Engineer: The site on this helix-turn-helix domain-containing protein from Lactococcus lactis mixes aromatic rings with charged side chains, across helices and loops. How does a nanobody cover the greasy parts while satisfying the polar ones?

The target is: MEYQPNDFLTTDEIAKYYGISKPTVYNRKNDMRLISRFQPAIKFGGRRIRFKELEEFFAYFGTPECRNELNRIKALNRSKK

The starting nanobody is: QVQLVESGGGLVQAGGSLRLSCAASGFTLRGYVQHWYRQAPGKEREWVAAISRILSYTHYADSVKGRFTISRDNAKNTVYLQMNSLKPEDTAVYYCNVRKPGGRPGEYTYWGQGTQVTVSS

The two are predicted to dock like this:
């Protein structure tokens, strides 16, 4: 299946296309929600994600920069209570 | 047989340029996110750059932003690292790595054997 940059994918479509489990998709979606440039790609009540941001985020996830960004955001959120 | 082979390393003076290549055989790069890592003597391996598998979105470590460019040629099943404005601090063995998208580091991953880059002052 070929997707276009502005296509929105369901959890099932993401899992199939990337060859990953649905729990992994949910975890990556939660991570994307925390990052301001990725959060807007999650639409339709959180049920769909835009392909171009999936491609960008999945290349970013697992890098030290991504881990550091997520850790900073999580720490800030805890301090706000 | 799955294999990644890096090439293009060598000795270069500070300020110079090198282009590293990583040719994949036994699988297609399109299925994976591609990375470059490097390891200097006595240091832990550090991440350098990443490129997404389809839309070619790129990410870089702060230490190389603006100087290094990762790219891919799907027809040649090869990923590249163009290194400009090289510094002695860039001296390291450079490794090509591919990883399942969205997976953890080390999960469904392949590594090349490395190519030495030495930057003299």
């Amino acid at each position: 299946m070929e997707y276009q940059p502005n296509d929105f994918l369901t959890t099932d479509e993401i899992a199939k296309y990337y060859g990953i489990s649905k729990p992994t998709v949910y975890n990556r979606k939660n991570d994307m929600r925390l990052i301001s440039r990725f959060q807007p790609a999650i639409k339709f009540g959180g049920r769909r994600i835009r392909f171009k941001e999936l491609e960008e985020f999945f290349a970013y996830f697992g890098t030290p920069e991504c881990r550091n960004e997520l850790n900073r955001i999580k720490a800030l959120n805890r301090s706000k209570k | 047989q799955v294999q990644l082979v890096e090439s293009g390393g060598g000795l270069v003076q500070a300020g110079g340029s090198l282009r590293l290549s990583c040719a994949a055989s036994g699988f297609t790069l399109r299925g994976y996110v591609q990375h470059w890592y490097r390891q200097a003597p006595g240091k832990e391996r550090e991440w350098v750059a990443a490129i997404s598998r389809i839309l070619s979105y790129t990410h870089y470590a702060d230490s190389v932003k603006g100087r290094f460019t990762i790219s891919r040629d799907n027809a040649k099943n090869t990923v590249y690292l163009q290194m400009n404005s090289l510094k002695p601090e860039d001296t390291a063995v450079y490794y090509c790595n591919v990883r399942k998208p969205g997976g953890r580091p080390g999960e469904y991953t392949y590594w090349g054997q490395g190519t030495q880059v030495t930057v003299s002052s």

Analyst: Initially, its CDR2 lies against target Phe51, Lys52, Glu55 and Glu56, while CDR3 reaches Tyr18, Gly19 and Arg28. Numbering is sequential along each chain, not by an antibody scheme. Every structure and outcome here is a computed prediction, with no laboratory measurement behind it.

Engineer: Each variant edits the incumbent, the best nanobody so far. Could leucine in place of Gly31 weaken the interaction?

Analyst: Unlikely; predicted binding stays similar. Neither residue makes steady target contact from this CDR1 position, so the added bulk apparently goes unused.

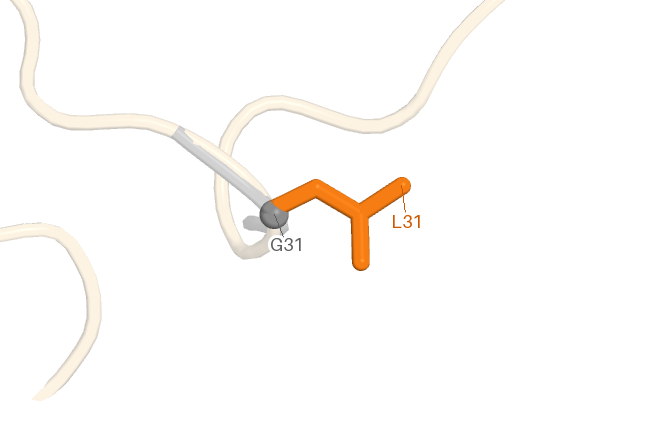
Leucine in place of Gly31, with no target residue near enough to draw; close-ups show old side chains gray, new ones orange and target residues blue. These views use one predicted model apiece and draw its polar contacts as dashes; only those that persist from model to model count as bonds in the text.

Engineer: Is serine in place of Pro105 an improvement or a regression?

Analyst: Neither; it is predicted to perform on par. The CDR3 proline rests on target Gly62, a contact serine gives up at little apparent cost.

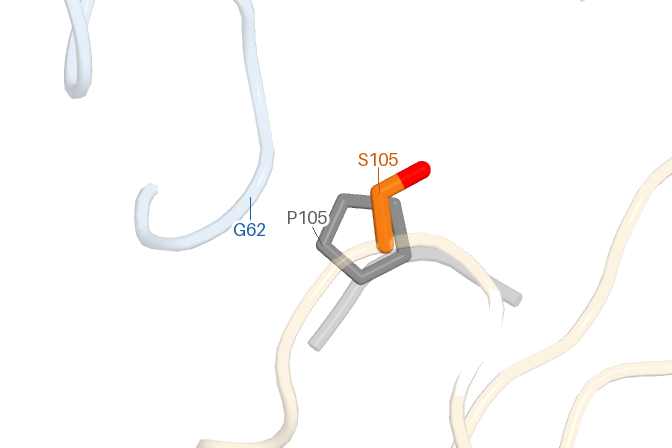
Serine in place of Pro105, beside target Gly62.

Engineer: Does proline in place of Tyr57 make a poorer binder?

Analyst: Yes, a poorer one in the prediction. The CDR2 tyrosine lies against target Lys52, Glu55 and Glu56, whereas the proline variant cannot be placed reliably. Losing the aromatic ring and constraining the backbone could both contribute.

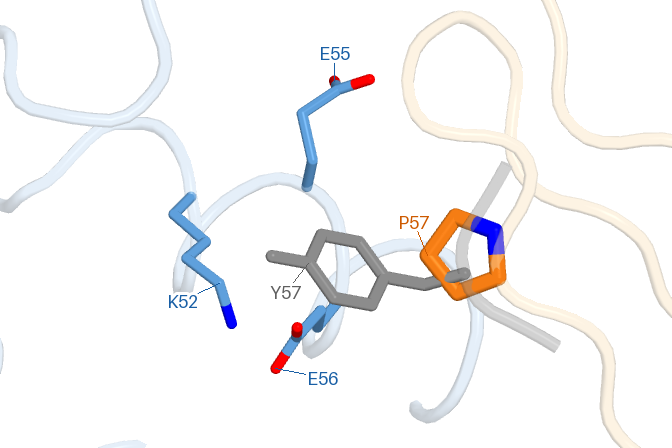
Proline in place of Tyr57, with target Lys52, Glu55 and Glu56.

Engineer: Is isoleucine in place of His59 likely to make the nanobody stickier?

Analyst: No, predicted binding is unchanged. Isoleucine keeps this CDR2 position against target Ala59 and Tyr60 but cannot make histidine's hydrogen bond to the Glu56 backbone. Elsewhere, nanobody Arg99 gains a backbone partner and Lys100 loses one. The incumbent stays.

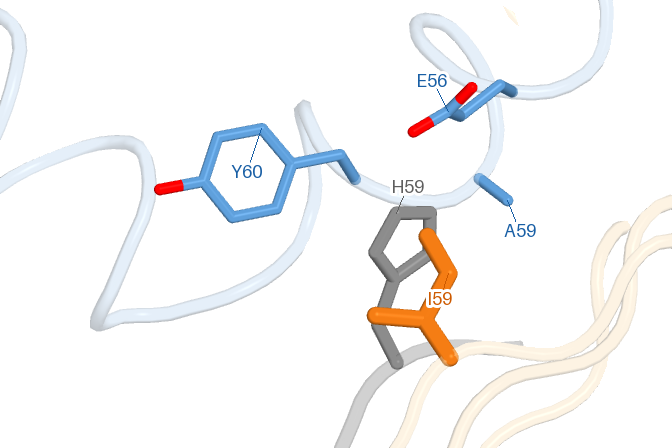
Isoleucine in place of His59, with target Glu56, Ala59 and Tyr60.

Engineer: With lysine in place of Ile54 and histidine in place of Pro105, is binding more or less avid?

Analyst: About equally avid, as modelled. In CDR2, lysine keeps isoleucine's contact with target Phe51 and backbone hydrogen bond to Glu55, trading packing on Glu55 for a salt bridge with Glu2. Histidine only grazes target Gly62. The edits may offset each other or both matter little.

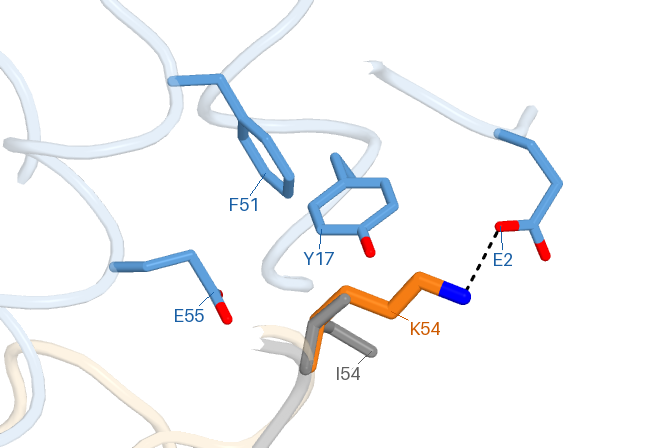
Lysine in place of Ile54, with target Glu2, Tyr17, Phe51 and Glu55.

Engineer: What's the verdict on histidine in place of Leu55?

Analyst: Neutral, with predicted binding unchanged. The CDR2 leucine touches target Phe51, Lys52 and Glu55, and its backbone hydrogen-bonds to Glu55. Histidine leans on target Pro5 instead, while nanobody Arg53 gains a hydrogen bond to Tyr17, perhaps compensating. The starting design remains the incumbent.

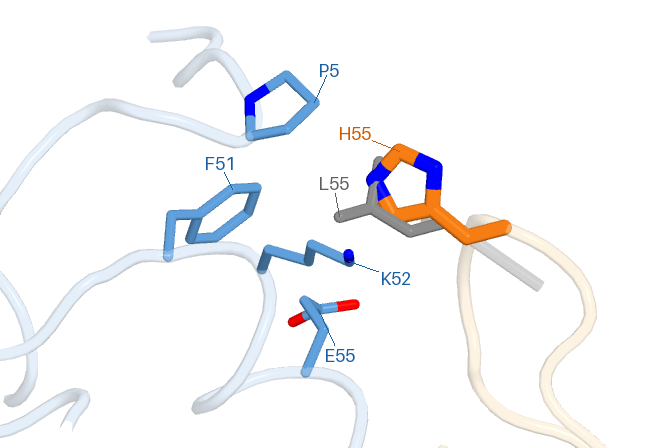
Histidine in place of Leu55, with target Pro5, Phe51, Lys52 and Glu55.

Engineer: Could valine in place of Tyr57 weaken the interaction?

Analyst: Yes, it is predicted to. Of tyrosine's three target partners, valine keeps only Glu56. It seems too short to cover the carbon stretches of Lys52 and Glu55, which can pack against a ring despite their charged tips.

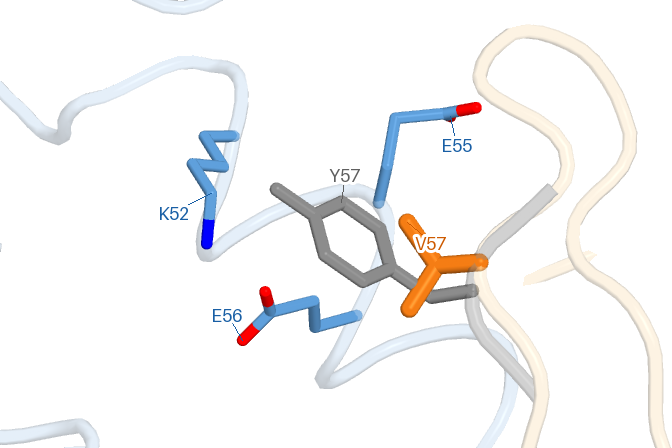
Valine in place of Tyr57, with target Lys52, Glu55 and Glu56.

Engineer: Are phenylalanine in place of Tyr57 and alanine in place of Pro101 together an improvement or a regression?

Analyst: A predicted improvement, and both carry into the new incumbent. Phenylalanine keeps all three target partners without the hydroxyl. In CDR3, alanine sits against target Tyr18 and Phe58, as proline does. Nanobody Arg53 gains a hydrogen bond to Tyr17, but neither edit can be credited alone.

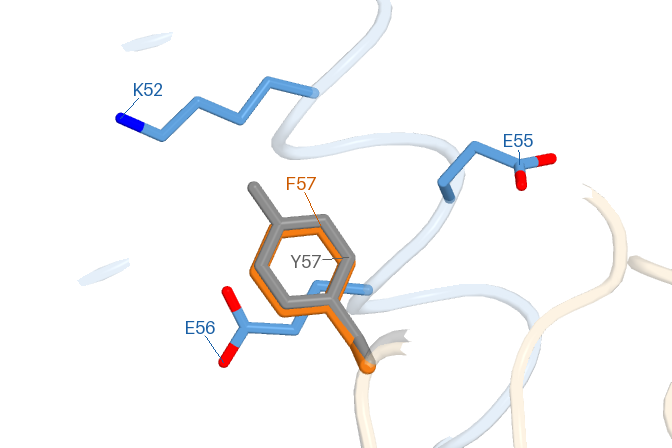
Phenylalanine in place of Tyr57, with target Lys52, Glu55 and Glu56.

Engineer: Does lysine in place of Arg53 make a poorer binder?

Analyst: Yes, poorer by prediction. Both pack from CDR2 against target Tyr17 and Tyr18, though the hydrogen bond shifts to Tyr17's backbone. Arginine's flat guanidinium may suit those rings better than lysine's tip, but the contacts don't settle it.

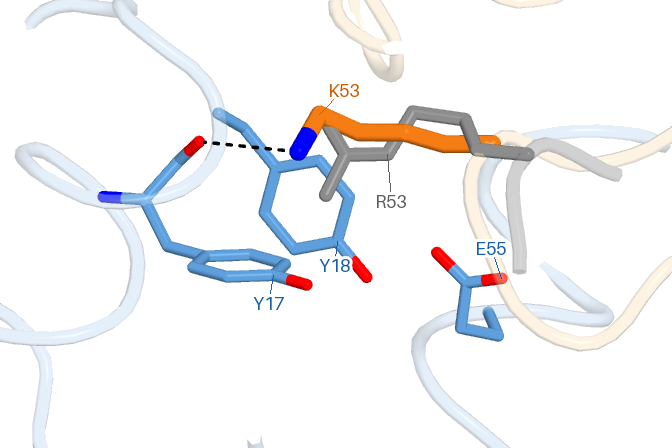
Lysine in place of Arg53, with target Tyr17, Tyr18 and Glu55.

Engineer: Is glycine in place of Ala50 likely to make it stickier?

Analyst: No, it is predicted to be far less sticky. Alanine only brushes target Ala59, yet with glycine no dependable binding arrangement emerges. So faint a contact hardly explains this; the methyl may help hold CDR2 in shape.

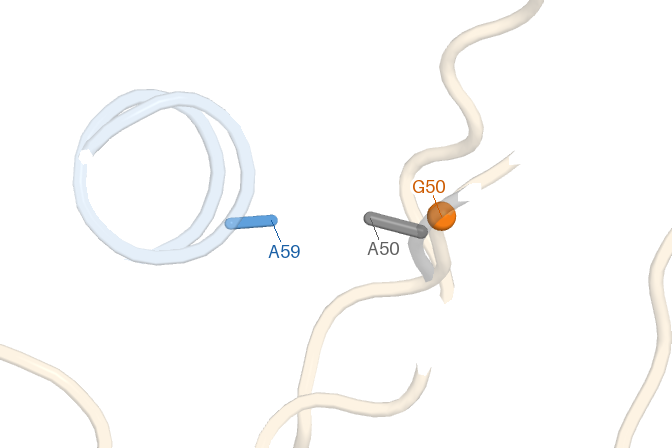
Glycine in place of Ala50, near target Ala59.

Engineer: With glycine in place of Ser56, is binding more or less avid?

Analyst: More avid in the prediction, so this becomes the incumbent. Neither residue steadily touches the target, and nanobody Arg53 loses its hydrogen bond to Tyr17, so contacts don't explain the gain. Glycine may ease the CDR2 turn.

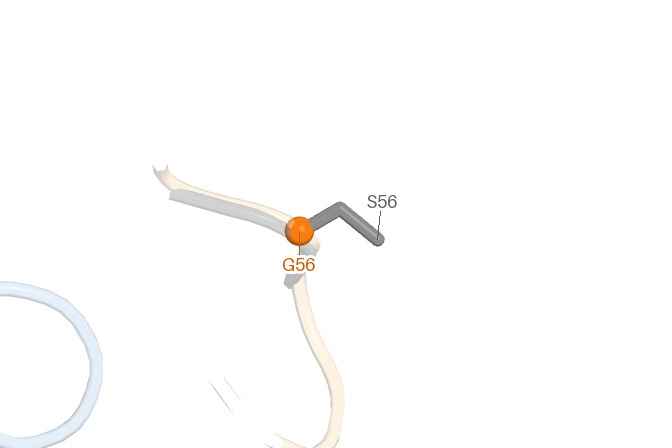
Glycine in place of Ser56, with no target residue near enough to draw.

Engineer: What's the verdict on leucine in place of Phe57?

Analyst: Unfavourable, with far weaker predicted binding. Leucine retains target Lys52 and Glu56 but loses Glu55, and new hydrogen bonds from nanobody Ser52 and Arg53 don't rescue it. Together with proline and valine, this suggests that a broad ring matters more than greasiness alone.

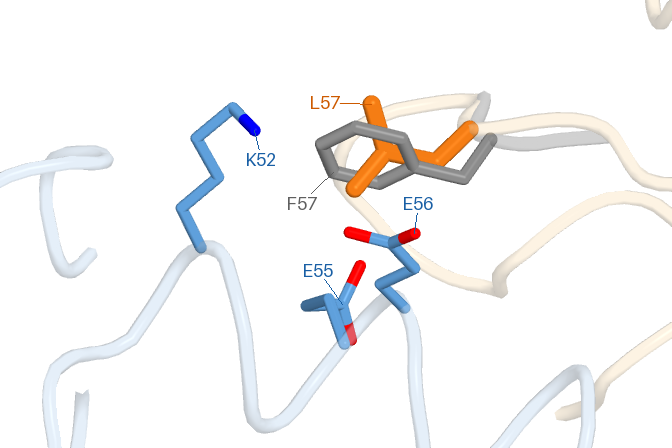
Leucine in place of Phe57, with target Lys52, Glu55 and Glu56.

Engineer: Could arginine in place of Ile54 weaken the interaction?

Analyst: Unlikely; it is predicted to strengthen it, giving a new incumbent. Arginine gives up packing on target Glu55 but keeps the backbone hydrogen bond there, lies against Phe51, forms a salt bridge with Glu2 and hydrogen-bonds to Tyr3's backbone. The earlier lysine variant also reaches Glu2 without a net gain, so the Tyr3 bond may matter, although that variant differs elsewhere too.

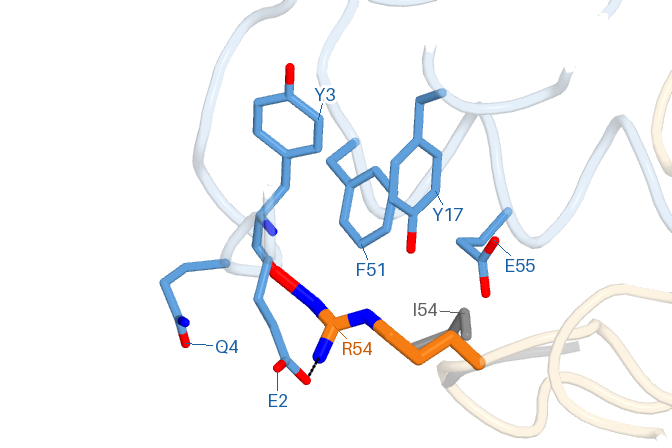
Arginine in place of Ile54, with target Glu2, Tyr3, Gln4, Tyr17, Phe51 and Glu55.

Engineer: Are asparagine in place of Arg53 and leucine in place of Gly103 an improvement or a regression?

Analyst: Neither; the pair is predicted to perform on par. Asparagine keeps target Tyr18 but loses Tyr17. In CDR3, glycine skims target Ile20, Arg28 and Phe61, while leucine meets Thr24. New hydrogen bonds from nanobody His59 and Arg99 to the target backbone may compensate, so Arg53 looks replaceable in this setting.

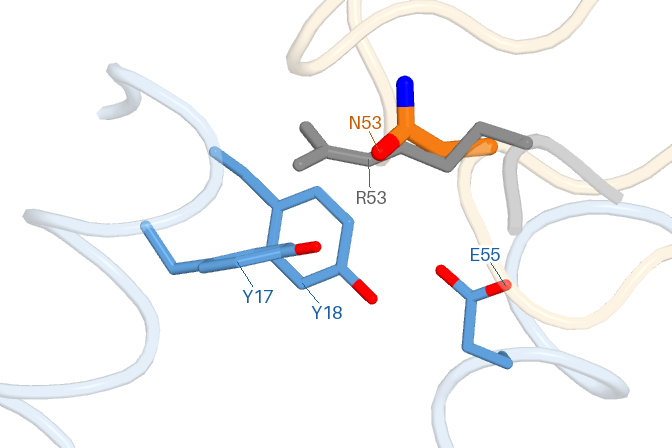
Asparagine in place of Arg53, with target Tyr17, Tyr18 and Glu55.

Engineer: Does leucine in place of Gly103, by itself, make a poorer binder?

Analyst: No, an equivalent one as modelled. Leucine now settles against target Ile20, and nanobody Arg30 gains a salt bridge with Glu2. Added contacts need not bring a predicted gain, and the incumbent stays.

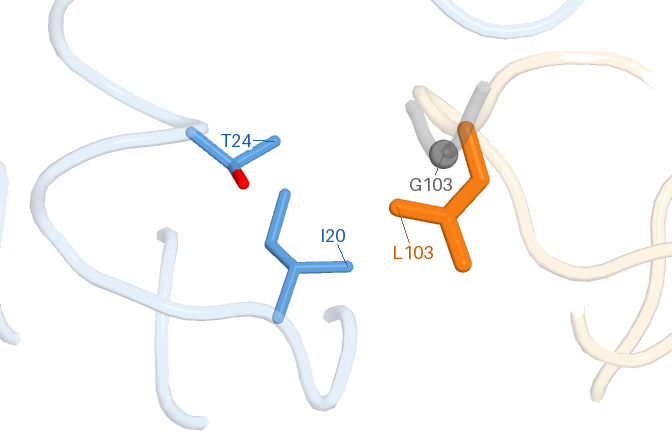
Leucine in place of Gly103, with target Ile20 and Thr24.

Engineer: Are glycine in place of Gln34 and glycine in place of Leu55 likely to make it stickier?

Analyst: No, much less sticky, the prediction says. Position 55 loses target Pro5, Phe51, Lys52 and Glu55, and neighbouring Arg53 and Arg54 each lose a hydrogen bond. Position 34, in CDR1, has no steady target contact either way but might support the fold, so the blame can't be assigned.

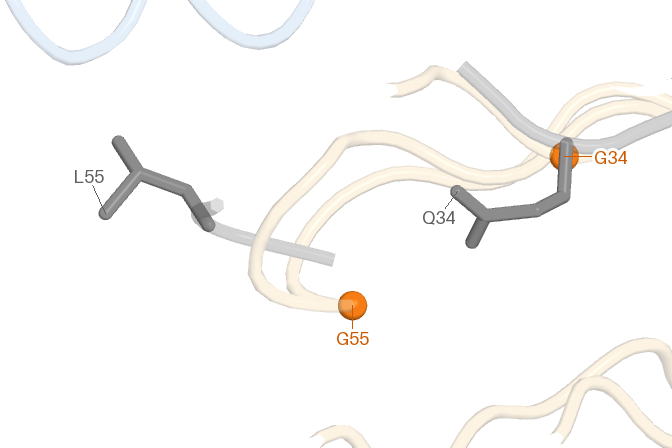
Glycines in place of Leu55 and Gln34, with the old binder laid onto the new pose and no target residue near enough to draw.

Engineer: Which design is best overall?

Analyst: The one carrying Arg54, Gly56, Phe57 and Ala101. It is predicted to bind far better than the start, with a confidently modelled interface.

Its sequence is: QVQLVESGGGLVQAGGSLRLSCAASGFTLRGYVQHWYRQAPGKEREWVAAISRRLGFTHYADSVKGRFTISRDNAKNTVYLQMNSLKPEDTAVYYCNVRKAGGRPGEYTYWGQGTQVTVSS

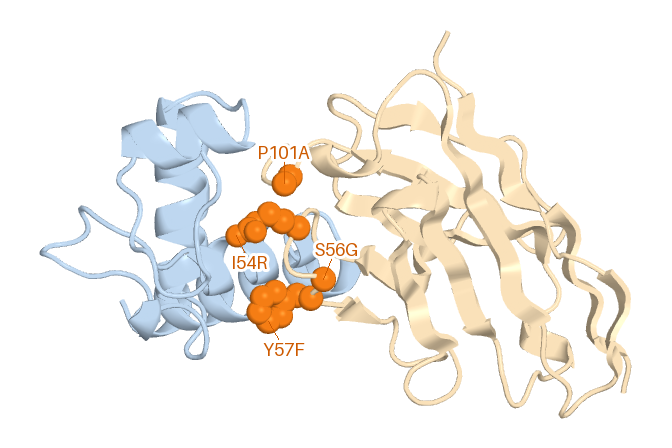
The final complex, with the target pale blue, the nanobody pale orange and side chains that differ from the start as orange spheres.

Engineer: So what does this target want from a binder?

Analyst: The predictions favour an interface centred on CDR2: an aromatic ring at 57 across target Lys52, Glu55 and Glu56, arginine at 54 reaching Glu2 and Tyr3, and glycine at 56. Position 53 does better with arginine than lysine against target Tyr17 and Tyr18, though asparagine is tolerated alongside Leu103. Leucine or histidine serves at 55, and histidine or isoleucine at 59.

Around that core, framework Trp47 covers target Thr63, Pro64 and Glu65, while CDR3 sets a small side chain at 101 against Tyr18 and Phe58 and hydrogen-bonds to Gly19, Arg28 and Phe61. The edits at nanobody positions 31, 103 and 105 bring no predicted gain. The predictions argue against proline, valine or leucine at 57, glycine at 50, and paired glycines at 34 and 55.